A minibinder against a Chloroflexota DUF4440 domain

The starting design was a helical minibinder of 93 residues, lying across the helices and strands of its target, a DUF4440 domain-containing protein from Chloroflexota. All structures and binding outcomes here were computed, and none was measured in an assay.

Target sequence: MNRRHSRQNATFWLARLNCDVAALVRLMADEAVQINSVGRVVSKAEVIASFDSSERHWDETHSNDFRVRVYDETTVVIGPWQARGVNTGQTFEYSARYLSVWIWRDGRWQMTVDQSTDIT

Starting design: MSERELDVEELVEEFEEMADEADFEDPEDILELVERFEEIAARLSENYNKKTRLKYFARLFRLFFRVVSPFFRLDFSHFDLFGDGRLDRDEED

In silico complex, binder last:
């Protein structure tokens, strides 16, 4: 991908945080759960609450080679995910393979289950 | 290919262009992409037979996740980071 990256500042990251929360609220089913890398089951409300600071953001992410399987009103997405980010001034890198399950309900696709497994 | 499959092809191609042109300097670009994704999915669900829906949903999801999956996964609870320095990374020997 040959896209230029813009310089980003604190105002940008706060606005990005608000948009990411809005997108998650829209895309996640109310009963949705995520299973994090240590096996903890987190609710939609807990996922949304974890977006609590513009000082936590991903600077670079890559996700390609998705496998998508559509089973009528259920869709499964499996793919790699790589990212570099910042958490309260500390940089870190993360690599995982995720599985995401979506259902068609109330006129839209909603994510109901999501899990990631770390790749080391 | 039926005339209706050609119409769907155009919708999905336009979505691909929108996704490729998304400007991360405008943080609302993700919400616009989500809205368009949902609009196309609704049209596919309501206006096309099952075979066509399954074919184009798979492509639509792939395009959607190529661009927005990073933002969908920006919650830090995924990393079990609580501000005390704990990392979920396995310390291999």
């Amino acid at each position: 991908m040959n896209r230029r990256h813009s310089r980003q500042n604190a105002t940008f990251w706060l606005a990005r945080l608000n948009c990411d929360v809005a997108a998650l609220v829209r895309l996640m089913a109310d009963e949705a759960v995520q299973i994090n890398s240590v096996g903890r089951v987190v609710s939609k409300a807990e996922v949304i609450a974890s977006f609590d600071s513009s000082e936590r953001h991903w600077d670079e992410t890559h996700s390609n080679d998705f496998r998508v399987r559509v089973y009528d009103e259920t869709t499964v997405v499996i793919g790699p995910w790589q990212a570099r980010g910042v958490n309260t001034g500390q940089t870190f890198e993360y690599s995982a393979r995720y599985l995401s399950v979506w259902i068609w309900r109330d006129g839209r696709w909603q994510m109901t289950v999501d899990q990631s497994t770390d790749i080391t | 290919m039926s005339e209706r499959e050609l119409d769907v092809e155009e919708l999905v191609e336009e979505f691909e262009e929108m996704a490729d042109e998304a400007d991360f300097e405008d943080p609302e670009d993700i919400l616009e992409l989500v809205e368009r994704f949902e609009e196309i999915a609704a049209r596919l669900s309501e206006n096309y037979n099952k075979k066509t829906r399954l074919k184009y949903f798979a492509r639509l999801f792939r395009l959607f996740f190529r661009v927005v999956s990073p933002f969908f996964r920006l919650d830090f609870s995924h990393f079990d980071l609580f501000g005390d320095g704990r990392l979920d990374r396995d310390e291999e020997d």

The binder's second helix ran from target Cys19 past Arg26 to Trp104 and Trp109. Its third helix laid phenylalanines against target Val70, Val77 and Trp102, and the following loop and fourth helix reached target Trp58 and Tyr94. Each variant was made from, and compared with, the best design so far, called the reference. All mutations were in the binder.

The first variant combined F61Y and L74F. Phe61 had rested against target Val68, Thr75, Trp102 and Trp109, and Leu74 against target Phe51 and Trp58. The predicted change in binding was a large decrease. The binder shifted, Tyr61 hydrogen-bonded to target Trp109 but left Thr75 and Trp102, and Phe74 only grazed target Gln34. A hydroxyl may suit that largely nonpolar patch poorly, though either mutation could have been responsible.

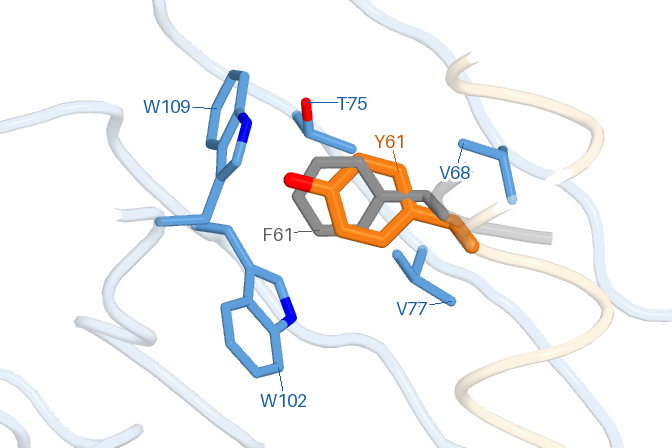
F61Y with target Val68, Thr75, Trp102 and Trp109; in the close-ups the old side chain is gray, the new one orange and the target's residues blue. These views use one predicted model apiece and draw its polar contacts as dashes; the text counts only contacts that most of the models share.

S69R replaced a serine that hydrogen-bonded to target Ser63. It improved predicted affinity and became the reference. In an adjusted pose, Arg69 lay against target Ser63 and Tyr98 and formed a salt bridge with Asp114. Its length and positive charge probably let it pair with a carboxylate beyond serine's reach.

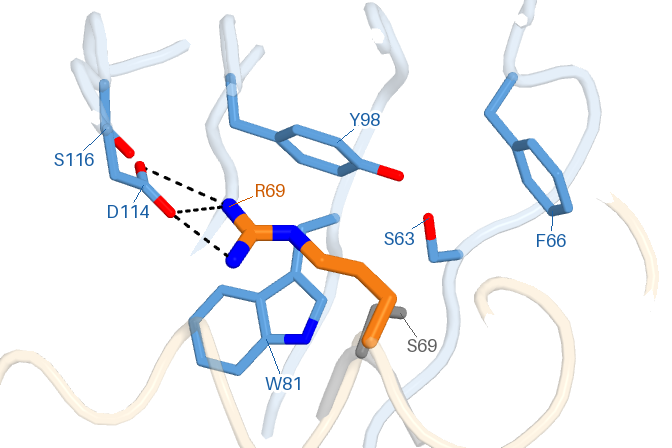
S69R with target Ser63, Tyr98 and Asp114.

R69Q then exchanged that arginine, the partner of target Asp114, for a neutral amide. Modelled binding was diminished, and Arg69 stayed. Gln69 touched only target Ser63, which suggests that the salt bridge and the contact with Tyr98 had both been worth having.

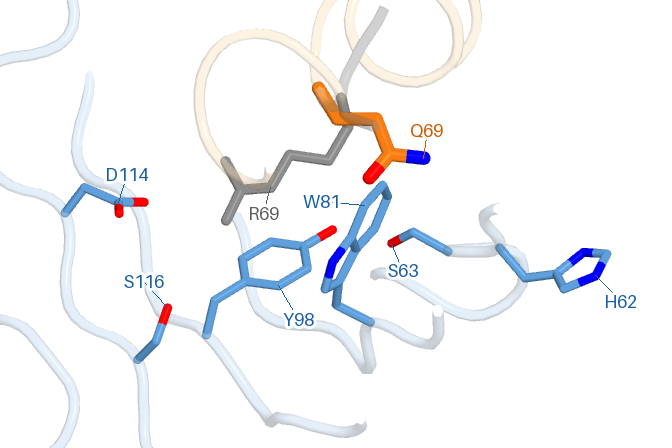
R69Q with target Ser63, Tyr98 and Asp114.

A42Y, L54F and F76K came together. Ala42 had skimmed target Trp104 and Gly107, Leu54 had touched target Val70, and Phe76 target Arg56 and Trp58. The set seemed to leave predicted affinity intact and was not kept. Tyr42 settled against target Trp104 and Gly107, Phe54 stayed on Val70, and Lys76 moved to Ser50. Gains and losses may have cancelled.

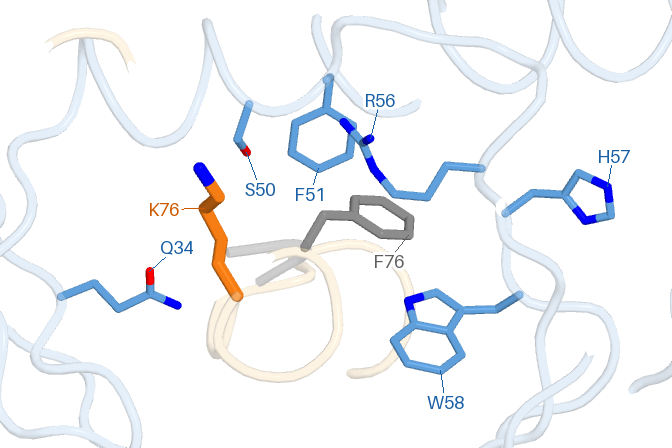
F76K with target Ser50, Arg56 and Trp58.

The next variant carried A58S, R69N and P70K. Ala58 had been at the edge of target Val68 and Val70, Arg69 paired with target Asp114, and Pro70 against target Thr61. Computed binding showed essentially no change, so the reference stood. Ser58 remained marginal, but Asn69 hydrogen-bonded to target Ser63 and Tyr98 through its side chain and to Thr61 and Trp81 through its backbone. The Lys70 backbone also bonded to target Thr61. This network, which Gln69 had lacked, may have made up for the salt bridge.

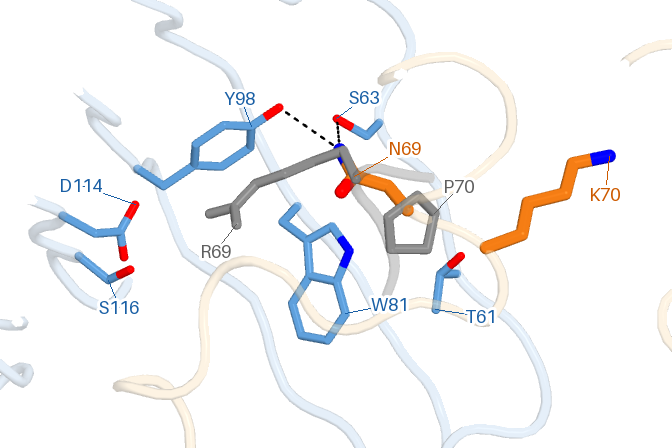
R69N and P70K with target Thr61, Ser63, Trp81, Tyr98 and Asp114.

P27I and F57V altered a proline lying on target Phe12, Ala15, Arg16 and Cys19, and a phenylalanine on target Val70 and Trp109. The pair left expected affinity as it was and was dropped. Both new residues kept the same partners, so these sites apparently accepted other nonpolar shapes.

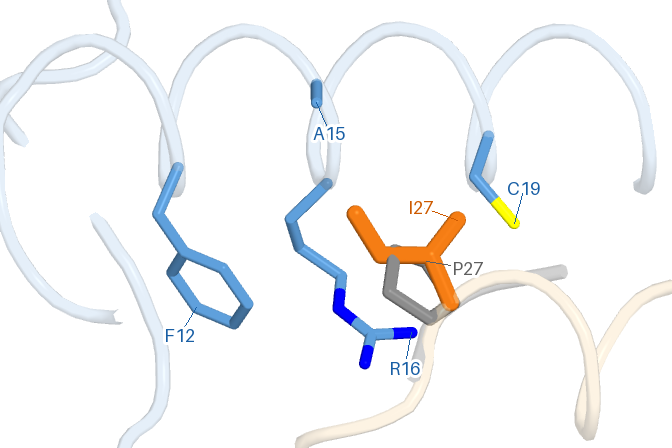
P27I with target Phe12, Ala15, Arg16 and Cys19.

A41F enlarged an alanine that faced target Trp104. Predicted binding was diminished, and the alanine was retained. Phe41 reached both target Trp104 and Trp109, but the binder moved, with Pro27 losing target Ala15 and Arg16, and Leu31 losing target Ala22. The ring probably levered the helix out of position, costing more than it gained.

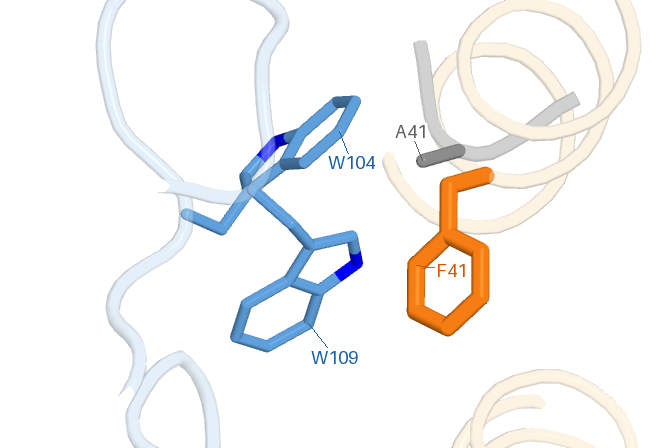
A41F with target Trp104 and Trp109.

S45F was paired with L74M. Ser45 had touched target Trp104, and Leu74 target Trp58. Together they appeared to enhance affinity in the model, and both were carried forward. Phe45 spread over target Asp72, Glu73, Trp104 and Trp109, whereas Met74 only brushed Gln34, Trp81 and Ser116. The shifted pose also gave binder Glu25 a salt bridge with target Arg16. Covering the tryptophans with an aromatic ring is a plausible explanation, but neither mutation was tried alone.

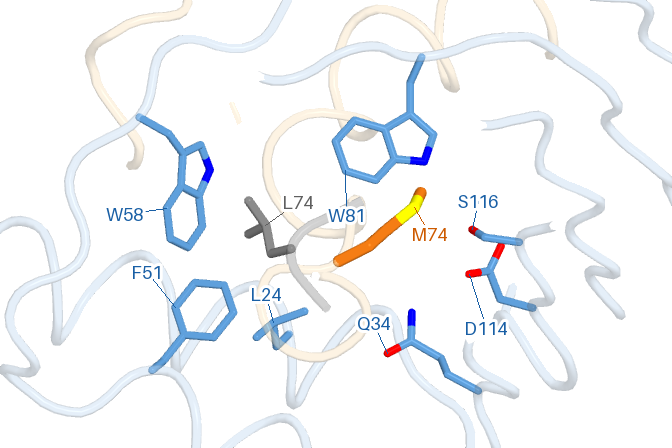
L74M with target Gln34, Trp58, Trp81 and Ser116.

E38P replaced a mid-helix glutamate that formed a salt bridge with target Arg26 and touched Arg108. Predicted binding showed a large decrease, and the variant was discarded. Pro38 made only glancing contacts, and as the binder shifted, Val34 left target Leu27 and Ala42 left target Trp104. Proline cannot donate a backbone hydrogen bond, so it likely disturbed the helix as well as removing the charge pair.

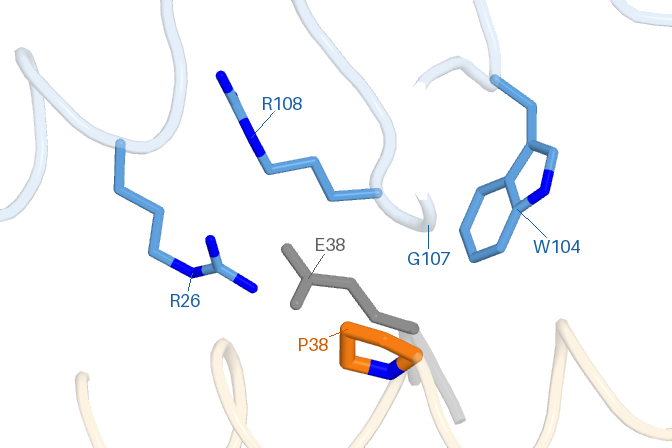
E38P with target Arg26, Trp104 and Arg108.

A42Y returned, now with L87Y. Ala42 sat against target Trp104, while Leu87 had no lasting contact. The pair left modelled affinity about where it was and was not adopted. Despite a shift in pose, Tyr42 simply touched the same tryptophan and Tyr87 found no steady partner, so the extra bulk apparently bought little.

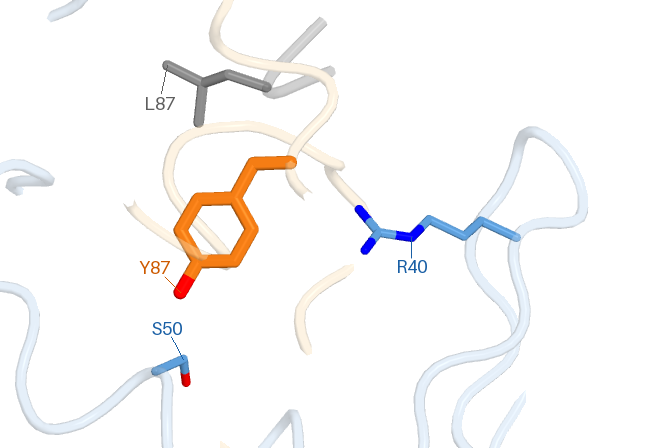
L87Y with target Arg40 and Ser50, the old binder laid onto the new pose.

L31I changed a leucine resting on target Ala23. Computed binding was preserved, and the reference stayed. Ile31 made no steady contact, suggesting that the leucine's contribution had been minor.

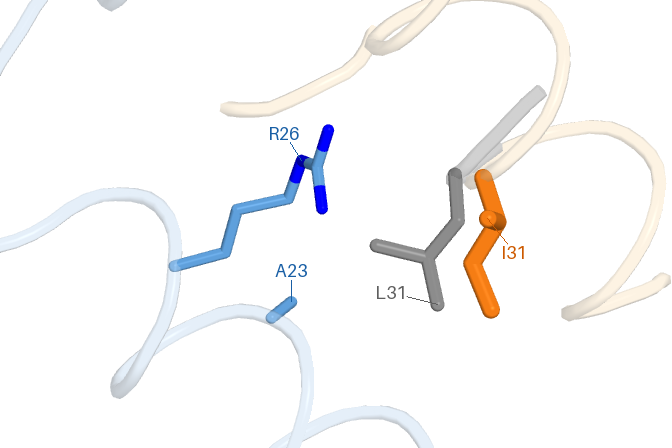
L31I with target Ala23 and Arg26.

E38K, K50W and L81F were made together. Glu38 had paired with target Arg26, Lys50 had touched target Asp72, and Leu81 had no stable partner. They seemed to diminish predicted affinity greatly and were rejected. The complex could not be placed with confidence, so no new contacts could be read. A lysine facing target Arg26 and Arg108 might be repelled, but the other mutations could share the blame.

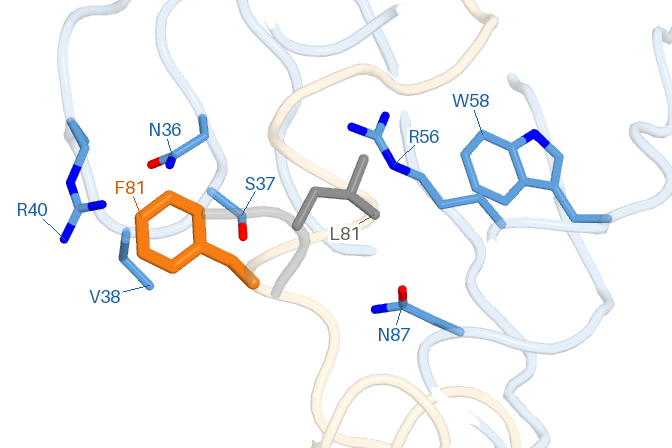
L81F with target Asn36, Val38, Arg56 and Trp58, the variant laid onto the earlier design's pose.

E38W and F76K replaced the same partner of target Arg26 and a phenylalanine that by now had no steady contact. There was little change in expected binding, and neither was kept. In a shifted pose, Trp38 lay against target Arg26, Leu27, Trp104, Arg108 and Trp109, while Lys76 barely reached Ser50. Broad packing may have compensated for the lost charge pair, so an acid at 38 was apparently not essential.

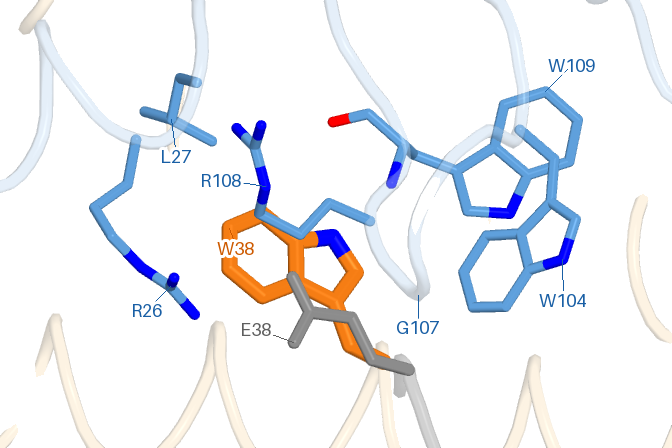
E38W with target Arg26, Leu27, Trp104, Arg108 and Trp109.

Another variant combined E38D, F65D and R86K. Glu38 had engaged target Arg26 and Arg108, Phe65 had lain on target Phe66, Val77, Tyr98 and Trp102, and Arg86 had no steady partner. The combination improved predicted affinity and became the reference. Asp38 kept the salt bridge, touched target Trp104 and hydrogen-bonded to the Trp109 backbone. Asp65 gave up target Trp102 but hydrogen-bonded to Tyr98, and Lys86 stayed free. The pose shifted, bringing binder Phe24 and Arg66 onto target Trp58. The new hydrogen bonds may have helped, though no single mutation can be credited.

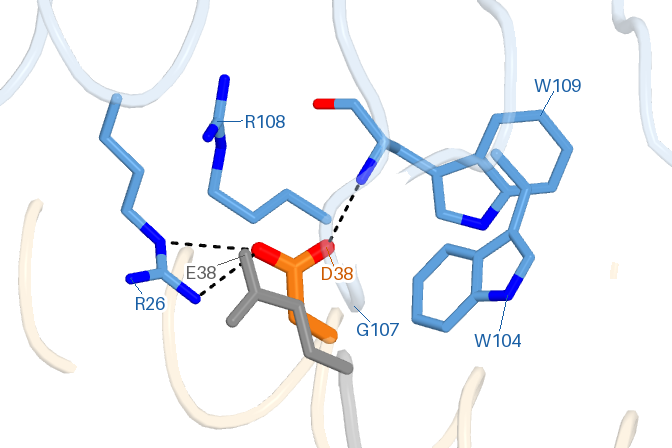
E38D with target Arg26, Trp104, Arg108 and Trp109.

V34S, A58Y and R73G followed. Val34 had rested on target Arg26 and Leu27, Ala58 had skimmed target Val68 and Val70, and Arg73 had grazed target Glu55, His57 and Trp81. Modelled binding was preserved, and the reference remained. Ser34 hydrogen-bonded to target Arg26, Tyr58 met target Val68, and Gly73 hardly touched anything. The binder moved and lost backbone bonds to target Arg56 and Trp58, perhaps offsetting the gains.

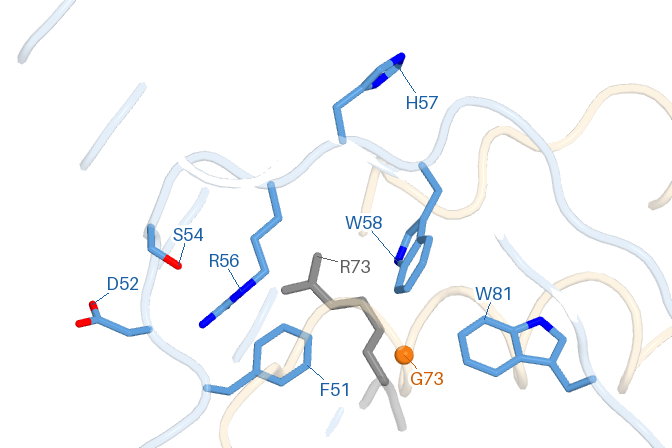
R73G with target His57, Trp58 and Trp81.

F79N replaced a phenylalanine that no longer had a steady contact. It seemed to leave predicted affinity intact and was not retained. Asn79 was equally unengaged, which probably explains the indifference.

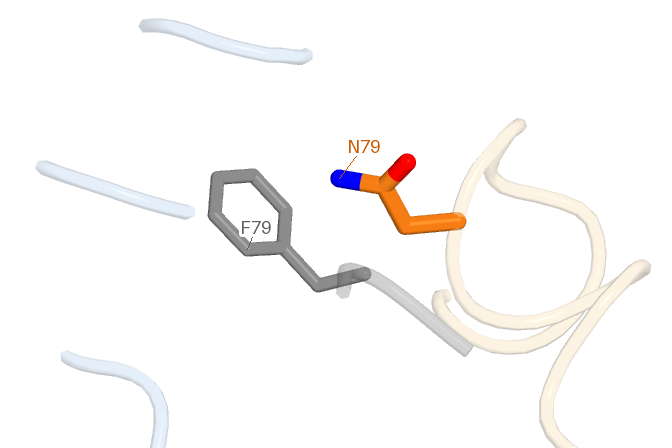
F79N, with the old binder laid onto the new pose and no target residue close enough to draw.

V34S was also tried alone, removing the valine from target Arg26 and Leu27. Computed binding was essentially unchanged, and Val34 stayed. Ser34 again hydrogen-bonded to target Arg26 in a shifted pose, apparently an even trade of packing for polar contact.

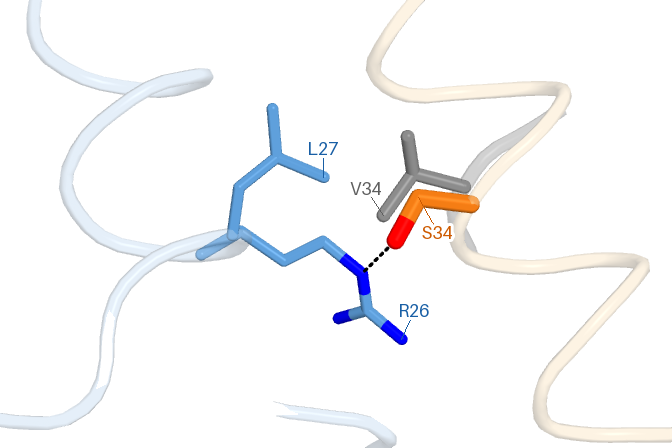
V34S with target Arg26 and Leu27.

P27S replaced the proline, now against target Arg16, Cys19 and Asp20. It left predicted affinity much the same and was passed over. Ser27 kept target Cys19 and hydrogen-bonded to Asp20 and Arg56, so this site seemed able to use polar as well as nonpolar residues.

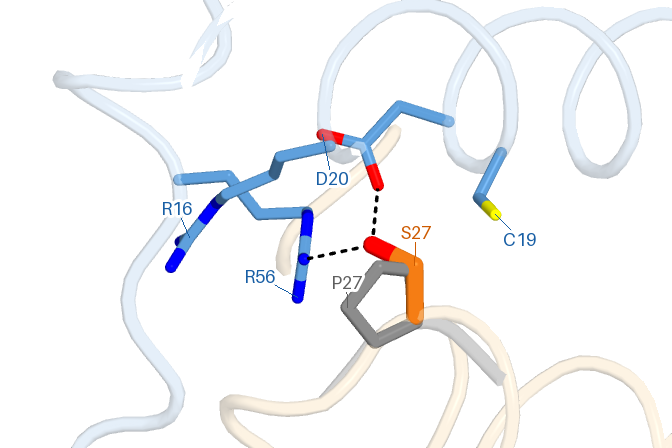
P27S with target Arg16, Cys19, Asp20 and Arg56.

F37N and F82A removed rings that touched target Trp109 and Asn87, respectively. Expected binding was preserved, and the reference stood. Asn37 barely met target Trp109 and Ala82 lost contact, but binder Ala41 now reached that tryptophan, possibly covering part of the loss.

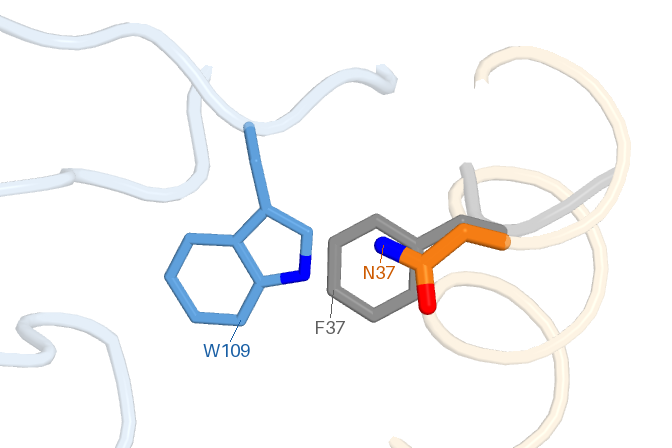
F37N with target Trp109.

The best design overall carried E38D, S45F, F65D, S69R, L74M and R86K. Its predicted binding was far better than that of the starting design, and its interface was modelled with confidence.

Final design: MSERELDVEELVEEFEEMADEADFEDPEDILELVERFDEIAARLFENYNKKTRLKYFARLFRLFDRVVRPFFRMDFSHFDLFGDGKLDRDEED

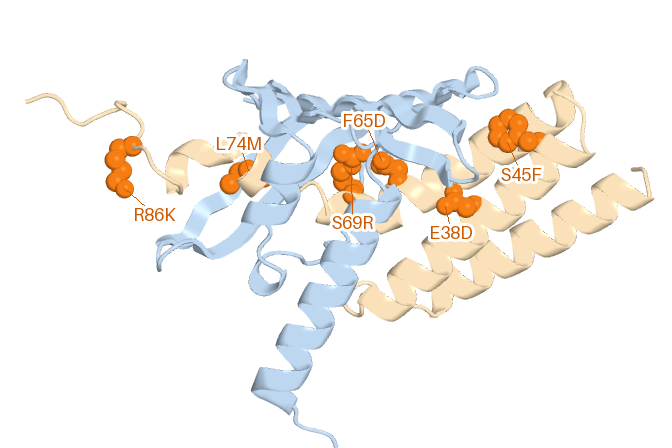
The whole final complex, target pale blue and binder pale orange, with side chains that differ from the start as orange spheres.

The predictions favored a binder that covered the target's nonpolar surface and supplied partners for its charges. The clearest case was arginine at binder position 69, reaching target Asp114 and Tyr98; serine and glutamine fared worse, while asparagine held level in a combination that made a hydrogen-bond network. An acid at 38 suited target Arg26, although tryptophan was tolerated. Phenylalanine at 45, over target Trp104 and Trp109, and aspartate at 65, bonding to target Tyr98, were favored as parts of combinations. Binder Phe61 lay against target Trp102 and Trp109, and Phe71 and Phe72, never mutated, covered the patch around target Leu24. Binder positions 27, 31, 34, 42 and 79 were forgiving.

The predictions argued against proline at 38 and a bulky ring at 41. Less certainly, since they were tried only in combination, they disfavored lysine at 38 or tryptophan at 50, and tyrosine at 61 or phenylalanine at 74.